Minibinder edits against a Spirochaetota STAS domain-containing protein

Target sequence: MIQLIDDENQILITIDNNDLYFKAMGHITANLCFPLRDMVLKRLSLFTCPFEIFFDLSETKYMDSTFLGILVGLEKKLHGTFGNHLYIINPNEISVKLMKNMGLDRFLKIVCQDVEKNLHYELFDEDVQVNELEKCKIVLTSHKELSALSDENKKKFELLQEVLEKEIKDKQK

Starting binder sequence: MITYAALQALIEHFGEQSGEDDDEPIELAKELADAAEKGVSREEFEEEIQKAENAAIGNLSVFFFDLLFVIRRFYDRNQQ

Predicted structure:
């Protein structure tokens, strides 16, 4: 049996000294991130011990806007809860350009460091069912986070937000 | 609810926001929206979505998967 999500597209996780380490590989889109977002938020709601989040992007080839918005939202929640941060580690030039164009470089802590840690990553394979309405809400929230970063982002995503808001309203009754 | 007209407006909006060399992702999105409106089989729709995802290698089109997300929801509603 093969238990692989595409050979190149996956998220790995490890926990070291209570800190969360993620490594994103290949093309990262919202479908890979819904369970991750849920897991981090649950950890924040249940845990009283502060932690940091580290996102290794050294093998990331592409990121969509929903993923970027999820990162912004998680940083805000982590910082609001503990005063701690989400760190982006070793993004390549293309990833830096994508994040800079969306304004994330002024909000998230981006660091380029030598790989010194012998972290034993495992496949992030959380079996959490996120229903379709909740996915819509997450995508909407993520784009609201991006829109708050700049007027350029707001203009880019305003119609998407309107469409999603109408869809969510229709589904709720 | 997501209508075909709203979907077309969204695709055109993203096309206006993208660079001059990003016409292929926008054209693929238009073809997918048309297939969804026509009510093609779920098997055919998923195959076309997969082709579009694979073709969206352009690293500057961060919103293309947003279009696919909306198109998929439009298709799902039209099946019921």
């Amino acid at each position: 049996m093969i238990q692989l999500i595409d050979d190149e597209n996956q998220i790995l996780i490890t926990i070291d000294n209570n800190d969360l380490y993620f490594k994103a590989m290949g093309h990262i889109t919202a479908n890979l991130c819904f369970p991750l977002r849920d897991m981090v938020l649950k950890r924040l709601s249940l845990f009283t011990c502060p932690f940091e989040i580290f996102f290794d992007l050294s093998e990331t080839k592409y990121m969509d806007s929903t993923f970027l918005g999820i990162l912004v939202g998680l940083e805000k929640k982590l910082h609001g809860t503990f005063g701690n941060h989400l760190y982006i580690i070793n993004p390549n030039e293309i990833s830096v350009k994508l994040m800079k164009n969306m304004g994330l470089d002024r909000f998230l802590k981006i660091v380029c460091q030598d790989v010194e840690k012998n972290l034993h990553y495992e496949l992030f394979d959380e079996d959490v069912q996120v229903n379709e309405l909740e996915k819509c809400k997450i995508v909407l929230t993520s784009h609201k986070e991006l829109s708050a970063l700049s007027d350029e982002n707001k203009k880019k995503f305003e119609l998407l937000q309107e469409v999603l808001e109408k869809e969510i309203k229709d589904k709720q009754k | 609810m997501i209508t075909y007209a709203a979907l077309q407006a969204l695709i055109e909006h993203f096309g206006e926001q993208s660079g001059e060399d990003d016409d292929e992702p926008i054209e693929l999105a238009k073809e997918l929206a048309d297939a969804a409106e026509k009510g093609v089989s779920r098997e055919e729709f998923e195959e076309e979505i997969q082709k579009a995802e694979n073709a969206a290698i352009g690293n500057l089109s961060v919103f293309f998967f947003d279009l696919l997300f909306v198109i998929r929801r439009f298709y799902d509603r039209n099946q019921q």

All structures and binding effects here were computational predictions, not experimental measurements.

Round 1. F14A, V62L and D66A were predicted to be tolerated, and the starting design remained the parent. Binder A14 lost the ring's packing against target K156, F157 and L160. Binder A66 gave up hydrogen bonds to target S65, T66 and H143 but still touched L160. Binder L62 kept its backbone bond to target S65 and packed against L98 and M102. The contacts did not explain why the losses cost so little.

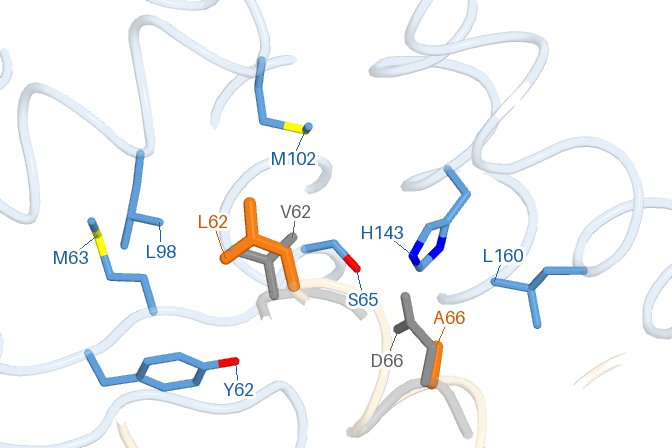
V62L and D66A near target S65, M102 and H143, with old side chains gray, new ones orange and target residues blue. In every panel, a dashed line is a polar contact in that particular model; a bond that most other predictions lack is treated as absent in the text.

Round 2. M1K, H13D and F69V were predicted to destabilize the complex, so the parent stayed. Binder K1 lost the backbone hydrogen bond to target D170, and binder D13 no longer bonded to the backbone of target K155 and K156. In helix 4, the shorter binder V69 still met target K135, C136 and V139 but missed L164.

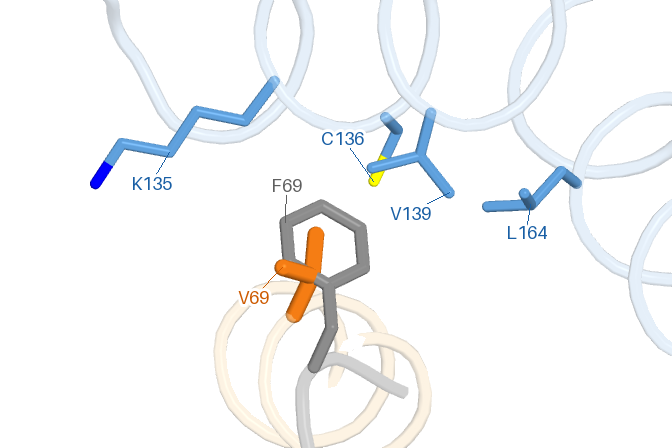
F69V beside target K135, C136, V139 and L164.

Round 3. M1N, I2N and L10F were predicted to be severely damaging and were discarded. No reliable binding arrangement emerged. Binder I2 had rested against target V163 and E167, and binder L10 against target L159 and L160, so added polarity at 2 or bulk at 10 may have disturbed that packing.

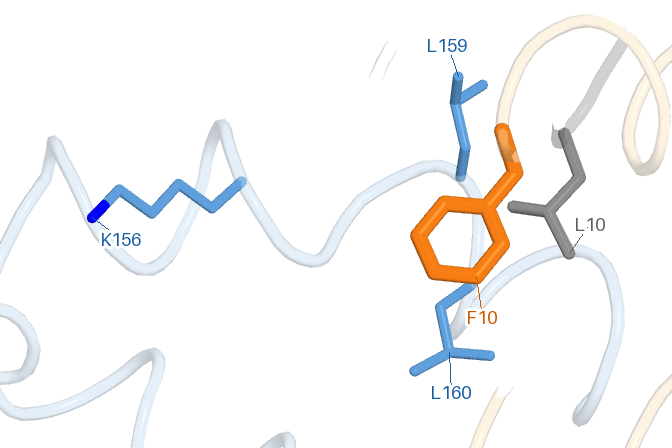
L10F near target K156, L159 and L160.

Round 4. M1N with D66I was predicted to destabilize the complex, leaving the parent in place. Binder N1 preserved the backbone bond to target D170. Binder I66 packed against target V139, H143 and L160 without the aspartate's hydrogen bonds. Since alanine had been tolerated without those bonds, the branched side chain's fit was a plausible problem.

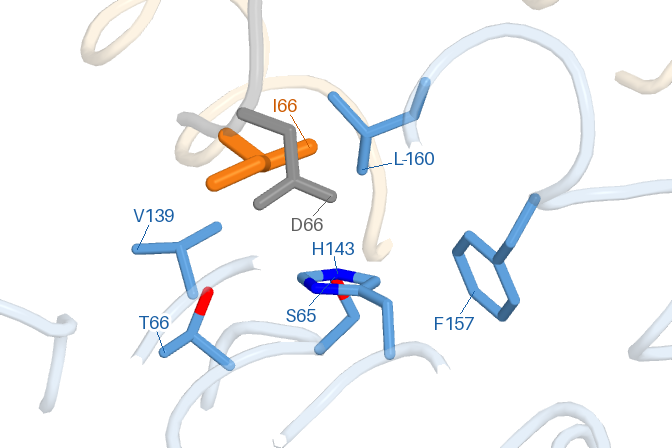
D66I among target S65, T66, V139, H143 and L160.

Round 5. The prediction for M1F and D66F was strong destabilization, and neither was kept. The binder could not be placed with confidence. A phenyl ring may have been too large for the space binder D66 occupied between target S65, T66 and H143, though M1F could also have contributed.

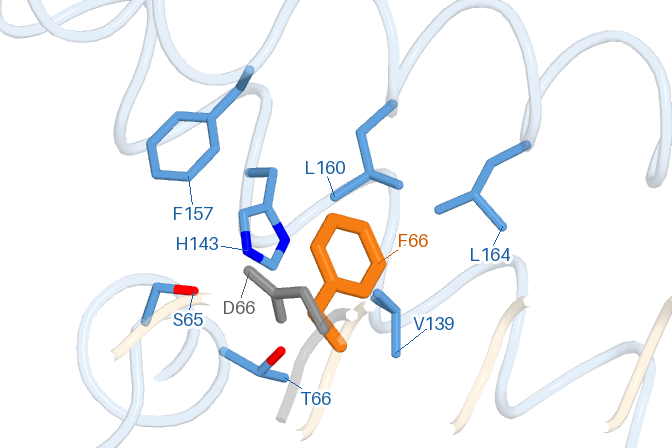
D66F near target S65, T66, H143 and L160.

Round 6. L10G, Q17R and F69M were predicted to be tolerated, without displacing the parent. The binder shifted on the target. Binder G10 only grazed target L159, while binder R17 hydrogen-bonded to the backbone of target K155. Binder M69 met target L160 instead of K135, C136, V139 and L164. New contacts in the shifted arrangement may have offset the losses.

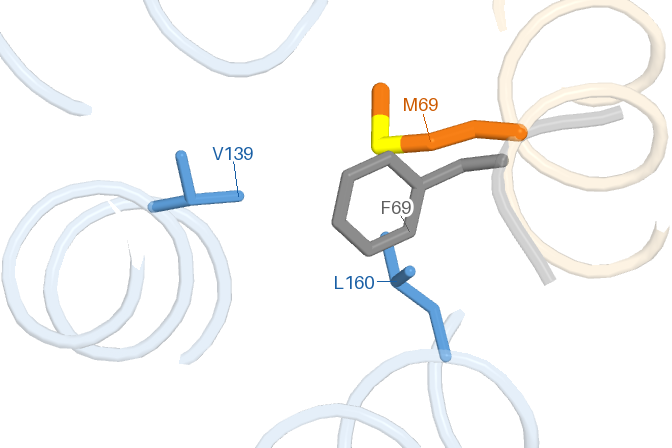
F69M near target V139 and L160, with the old binder laid onto the new pose.

Round 7. Q17F and I57E were predicted to stabilize the complex, and this design became the parent. In helix 1, binder Q17 had packed against target K156; the phenylalanine also covered K155. An aromatic face can lie along the hydrocarbon stems of lysines, making this the likelier source of the gain. Binder loop position 57 had no lasting target contact before or after.

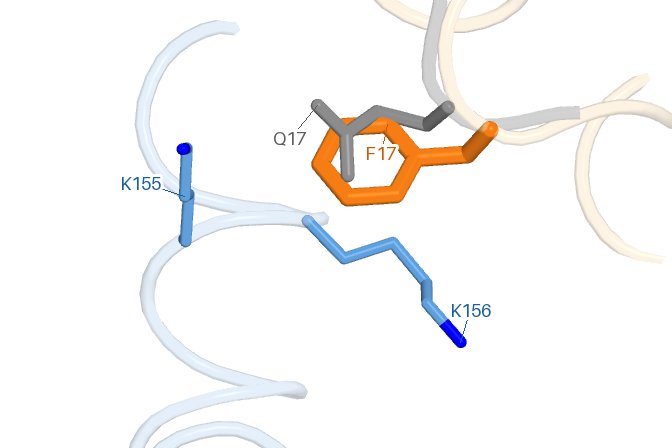
Q17F against target K155 and K156.

Round 8. M1D, N59V and D66H were predicted to be highly damaging and were dropped. The model gave no dependable placement. Binder H66 may have crowded the site beside target H143, and binder D1 may have been repelled by target D170. Binder loop residue N59 had made no regular target contact.

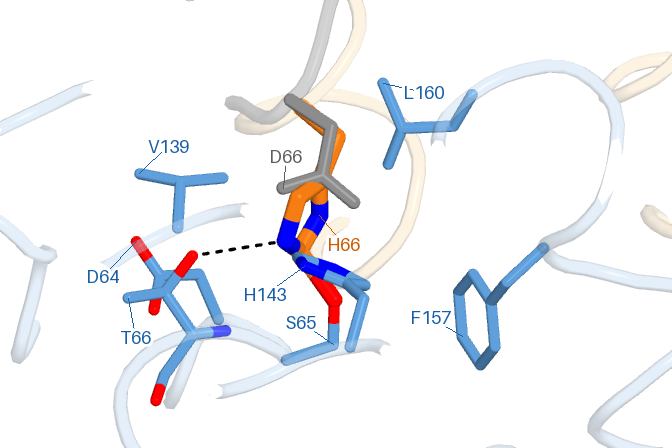
D66H near target S65, T66, H143 and L160.

Round 9. Together, F65I and F69A were predicted to destabilize the complex greatly, so the parent stood. Binder I65 still touched target T29 but traded D64 for Y62. Binder A69 lost the ring's whole contact with target K135, C136, V139 and L164. Leaving that largely hydrophobic patch uncovered probably contributed.

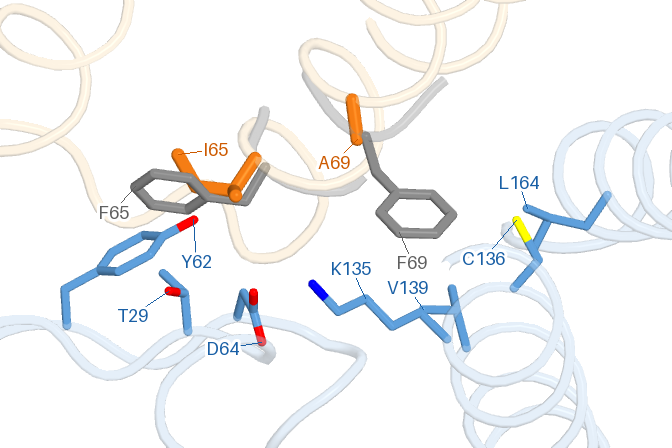
F65I near target T29, Y62 and D64, and F69A near target C136, V139 and L164.

Round 10. L10N and H13W were predicted to be very damaging, and the parent was retained. The binder moved. Binder N10 bonded to the backbone of target K156 but lost L160, while binder W13 packed against target K155 without the histidine's hydrogen bonds. The binder's N-terminus also lost its bonds to target E167 and D170.

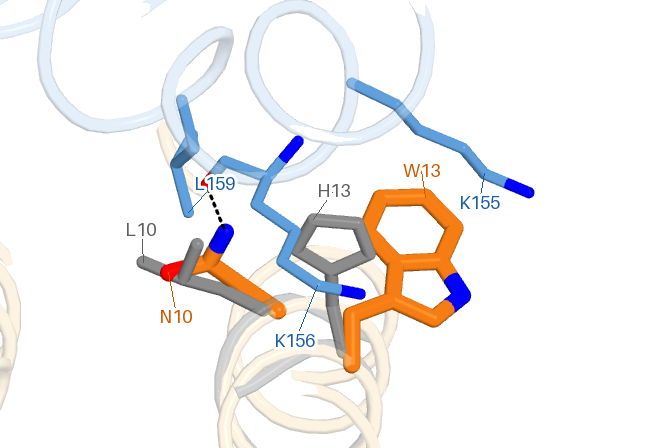
H13W and L10N near target K155, K156 and L159, with the old binder laid onto the new pose.

Round 11. Strong destabilization was predicted for F17R with D66N, and both were set aside. Binder R17 only brushed target K155 and K156. Binder N66 kept the hydrogen bonds to target S65, T66 and H143 but lost packing against H143 and L160. Arginine at 17 and an uncharged residue at 66 had each appeared in tolerated designs, so charge alone seemed an incomplete explanation.

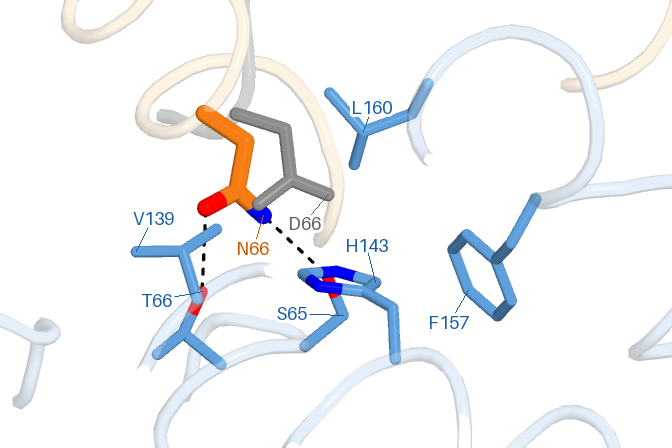
D66N among target S65, T66, H143 and L160.

Round 12. M1L, H13N and F65V were predicted to destabilize the complex sharply and were not carried forward. Binder L1 still bonded to target D170, and binder V65 still touched target T29 and D64. Binder N13 kept the bond to the backbone of target K156 but lost K155 and L159. Neighboring binder F14 lost target F157 and L160, suggesting that helix 1 sat less snugly.

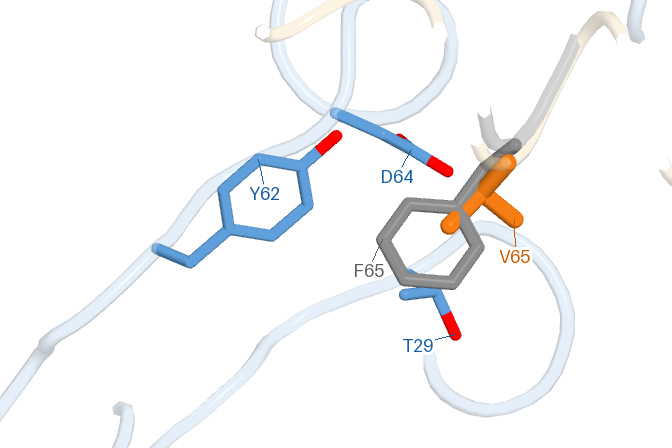
F65V beside target T29, Y62 and D64.

Round 13. F17W, V70W and R73V were predicted to do severe damage, leaving the parent unchanged. No trustworthy complex was modelled. Valine could not reproduce binder R73's salt bridge to target E132. Tryptophan may also have been too bulky at binder position 70, near target L160 and V163, or at 17, against the target's lysines.

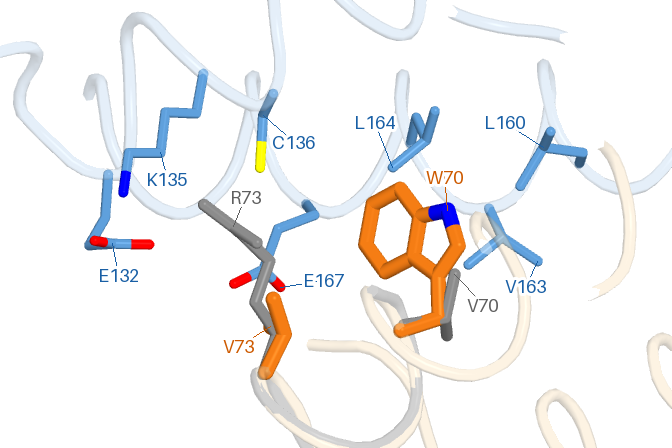
R73V and V70W near target E132, L160 and V163, with the variant laid onto the earlier design's pose.

Round 14. S61E and F63E were predicted to be neutral, so the parent stayed. Both positions had made only glancing contact. Binder E61 now hydrogen-bonded through its backbone to target Y62, and binder E63 packed against target F157 and formed a salt bridge with K156. The cost of removing water from the new charges may have cancelled these gains.

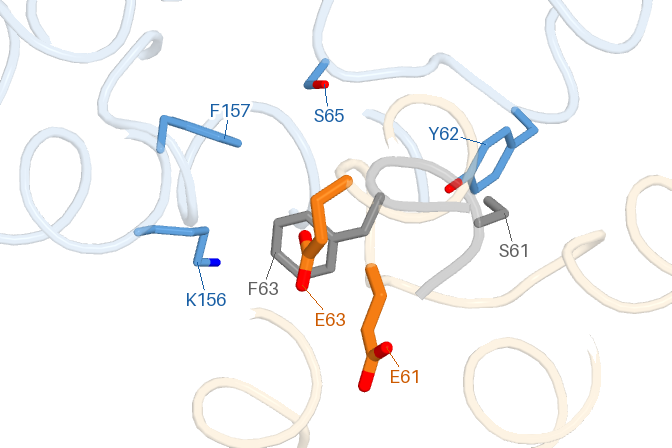
F63E and S61E near target Y62, K156 and F157.

Round 15. L7I, V62L and F65Y were predicted to be advantageous and were carried forward as the new parent. Binder Y65 kept the ring's packing against target T29 and D64 and added Y62; tyrosine plausibly suited this partly polar surface. In the loop, binder L62 still touched target S65 and reached M102, but lost D64, L98 and the backbone bond to S65. Binder position 7 stayed clear of the target. No edit could be credited alone.

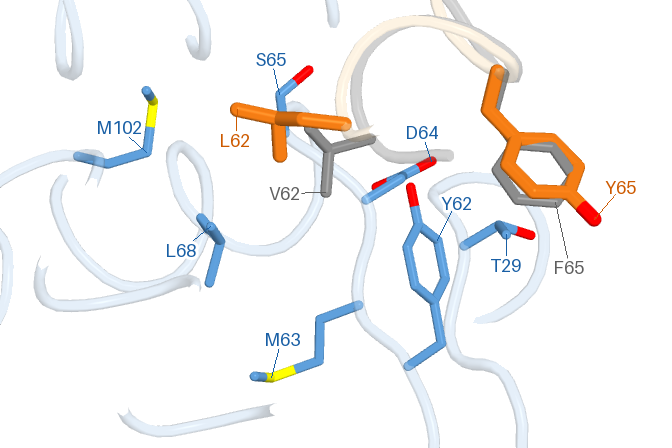
V62L and F65Y near target T29, Y62, D64, S65 and M102.

Round 16. D21E and L62S were predicted to be tolerated but did not replace the parent. Binder S62 gave up packing against target M102 while gaining backbone bonding with target S65 and a hydrogen bond to K156, apparently an even exchange. Binder position 21, in helix 2, made no persistent target contact either way.

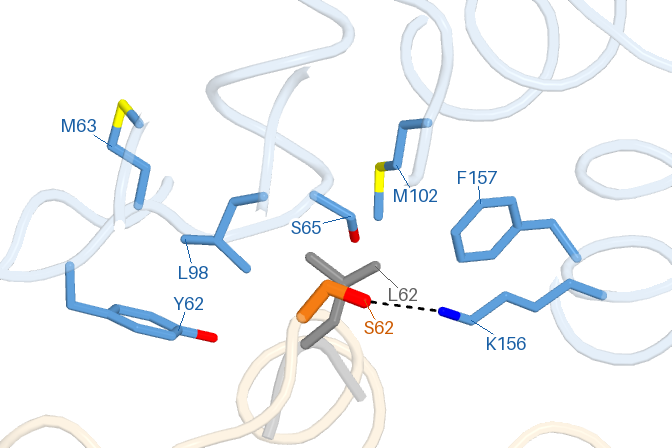
L62S near target S65, M102 and K156.

Round 17. F69R and R73K were predicted to destabilize the complex severely and were discarded. Binder R69 touched only target V139, losing K135, C136 and L164. Binder K73 retained the salt bridge to target E132, so the likelier cause was placing a charge on the hydrophobic patch at position 69.

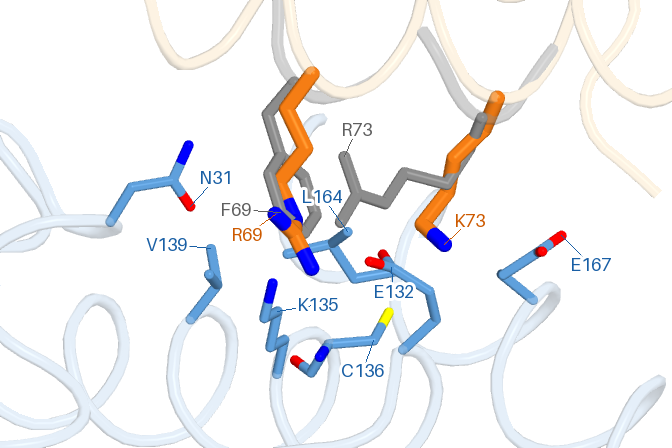
F69R and R73K near target E132, K135, C136, V139 and L164.

The best design overall came from round 15 and carried L7I, Q17F, I57E, V62L and F65Y. It was predicted to form a more stable complex than the starting design, with a confidently modelled interface.

Final binder sequence: MITYAAIQALIEHFGEFSGEDDDEPIELAKELADAAEKGVSREEFEEEIQKAENAAEGNLSLFFYDLLFVIRRFYDRNQQ

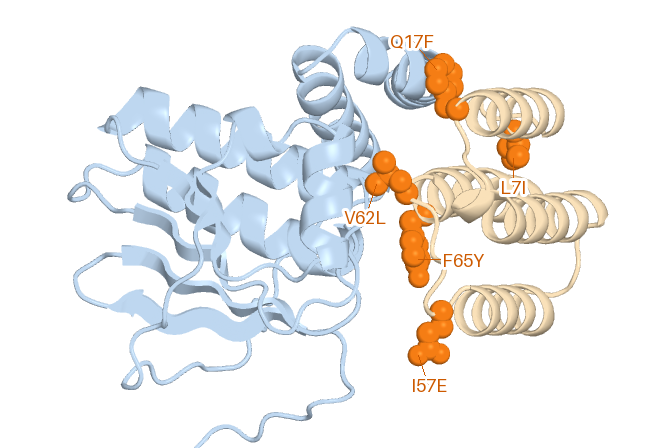
The whole final complex, with the target pale blue, the binder pale orange and side chains that differ from the start as orange spheres.

The predictions favored an interface carried by binder helices 1 and 4, although every round combined edits, so single-position preferences remained inferences. In helix 1, they favored leucine at 10 against target L159 and L160, histidine at 13 bonding to the backbone of target K155 and K156, and phenylalanine at 17 against those lysines. In helix 4, they favored an aromatic residue at 65 over target T29, Y62 and D64, and a small residue at 66, with aspartate bonding to target S65 and H143. Position 69 suited a large hydrophobic side chain, with phenylalanine covering target C136, V139 and L164, and position 73 suited arginine facing target E132. Binder positions 14 and 61 to 63 appeared more forgiving.

The changes to avoid, on these predictions, were bulky or branched residues at binder position 66, small or charged ones at 69, and branched aliphatic ones at 65. Every design that replaced binder M1 or H13 also fared worse, though M1 bonded to target D170 only through its backbone.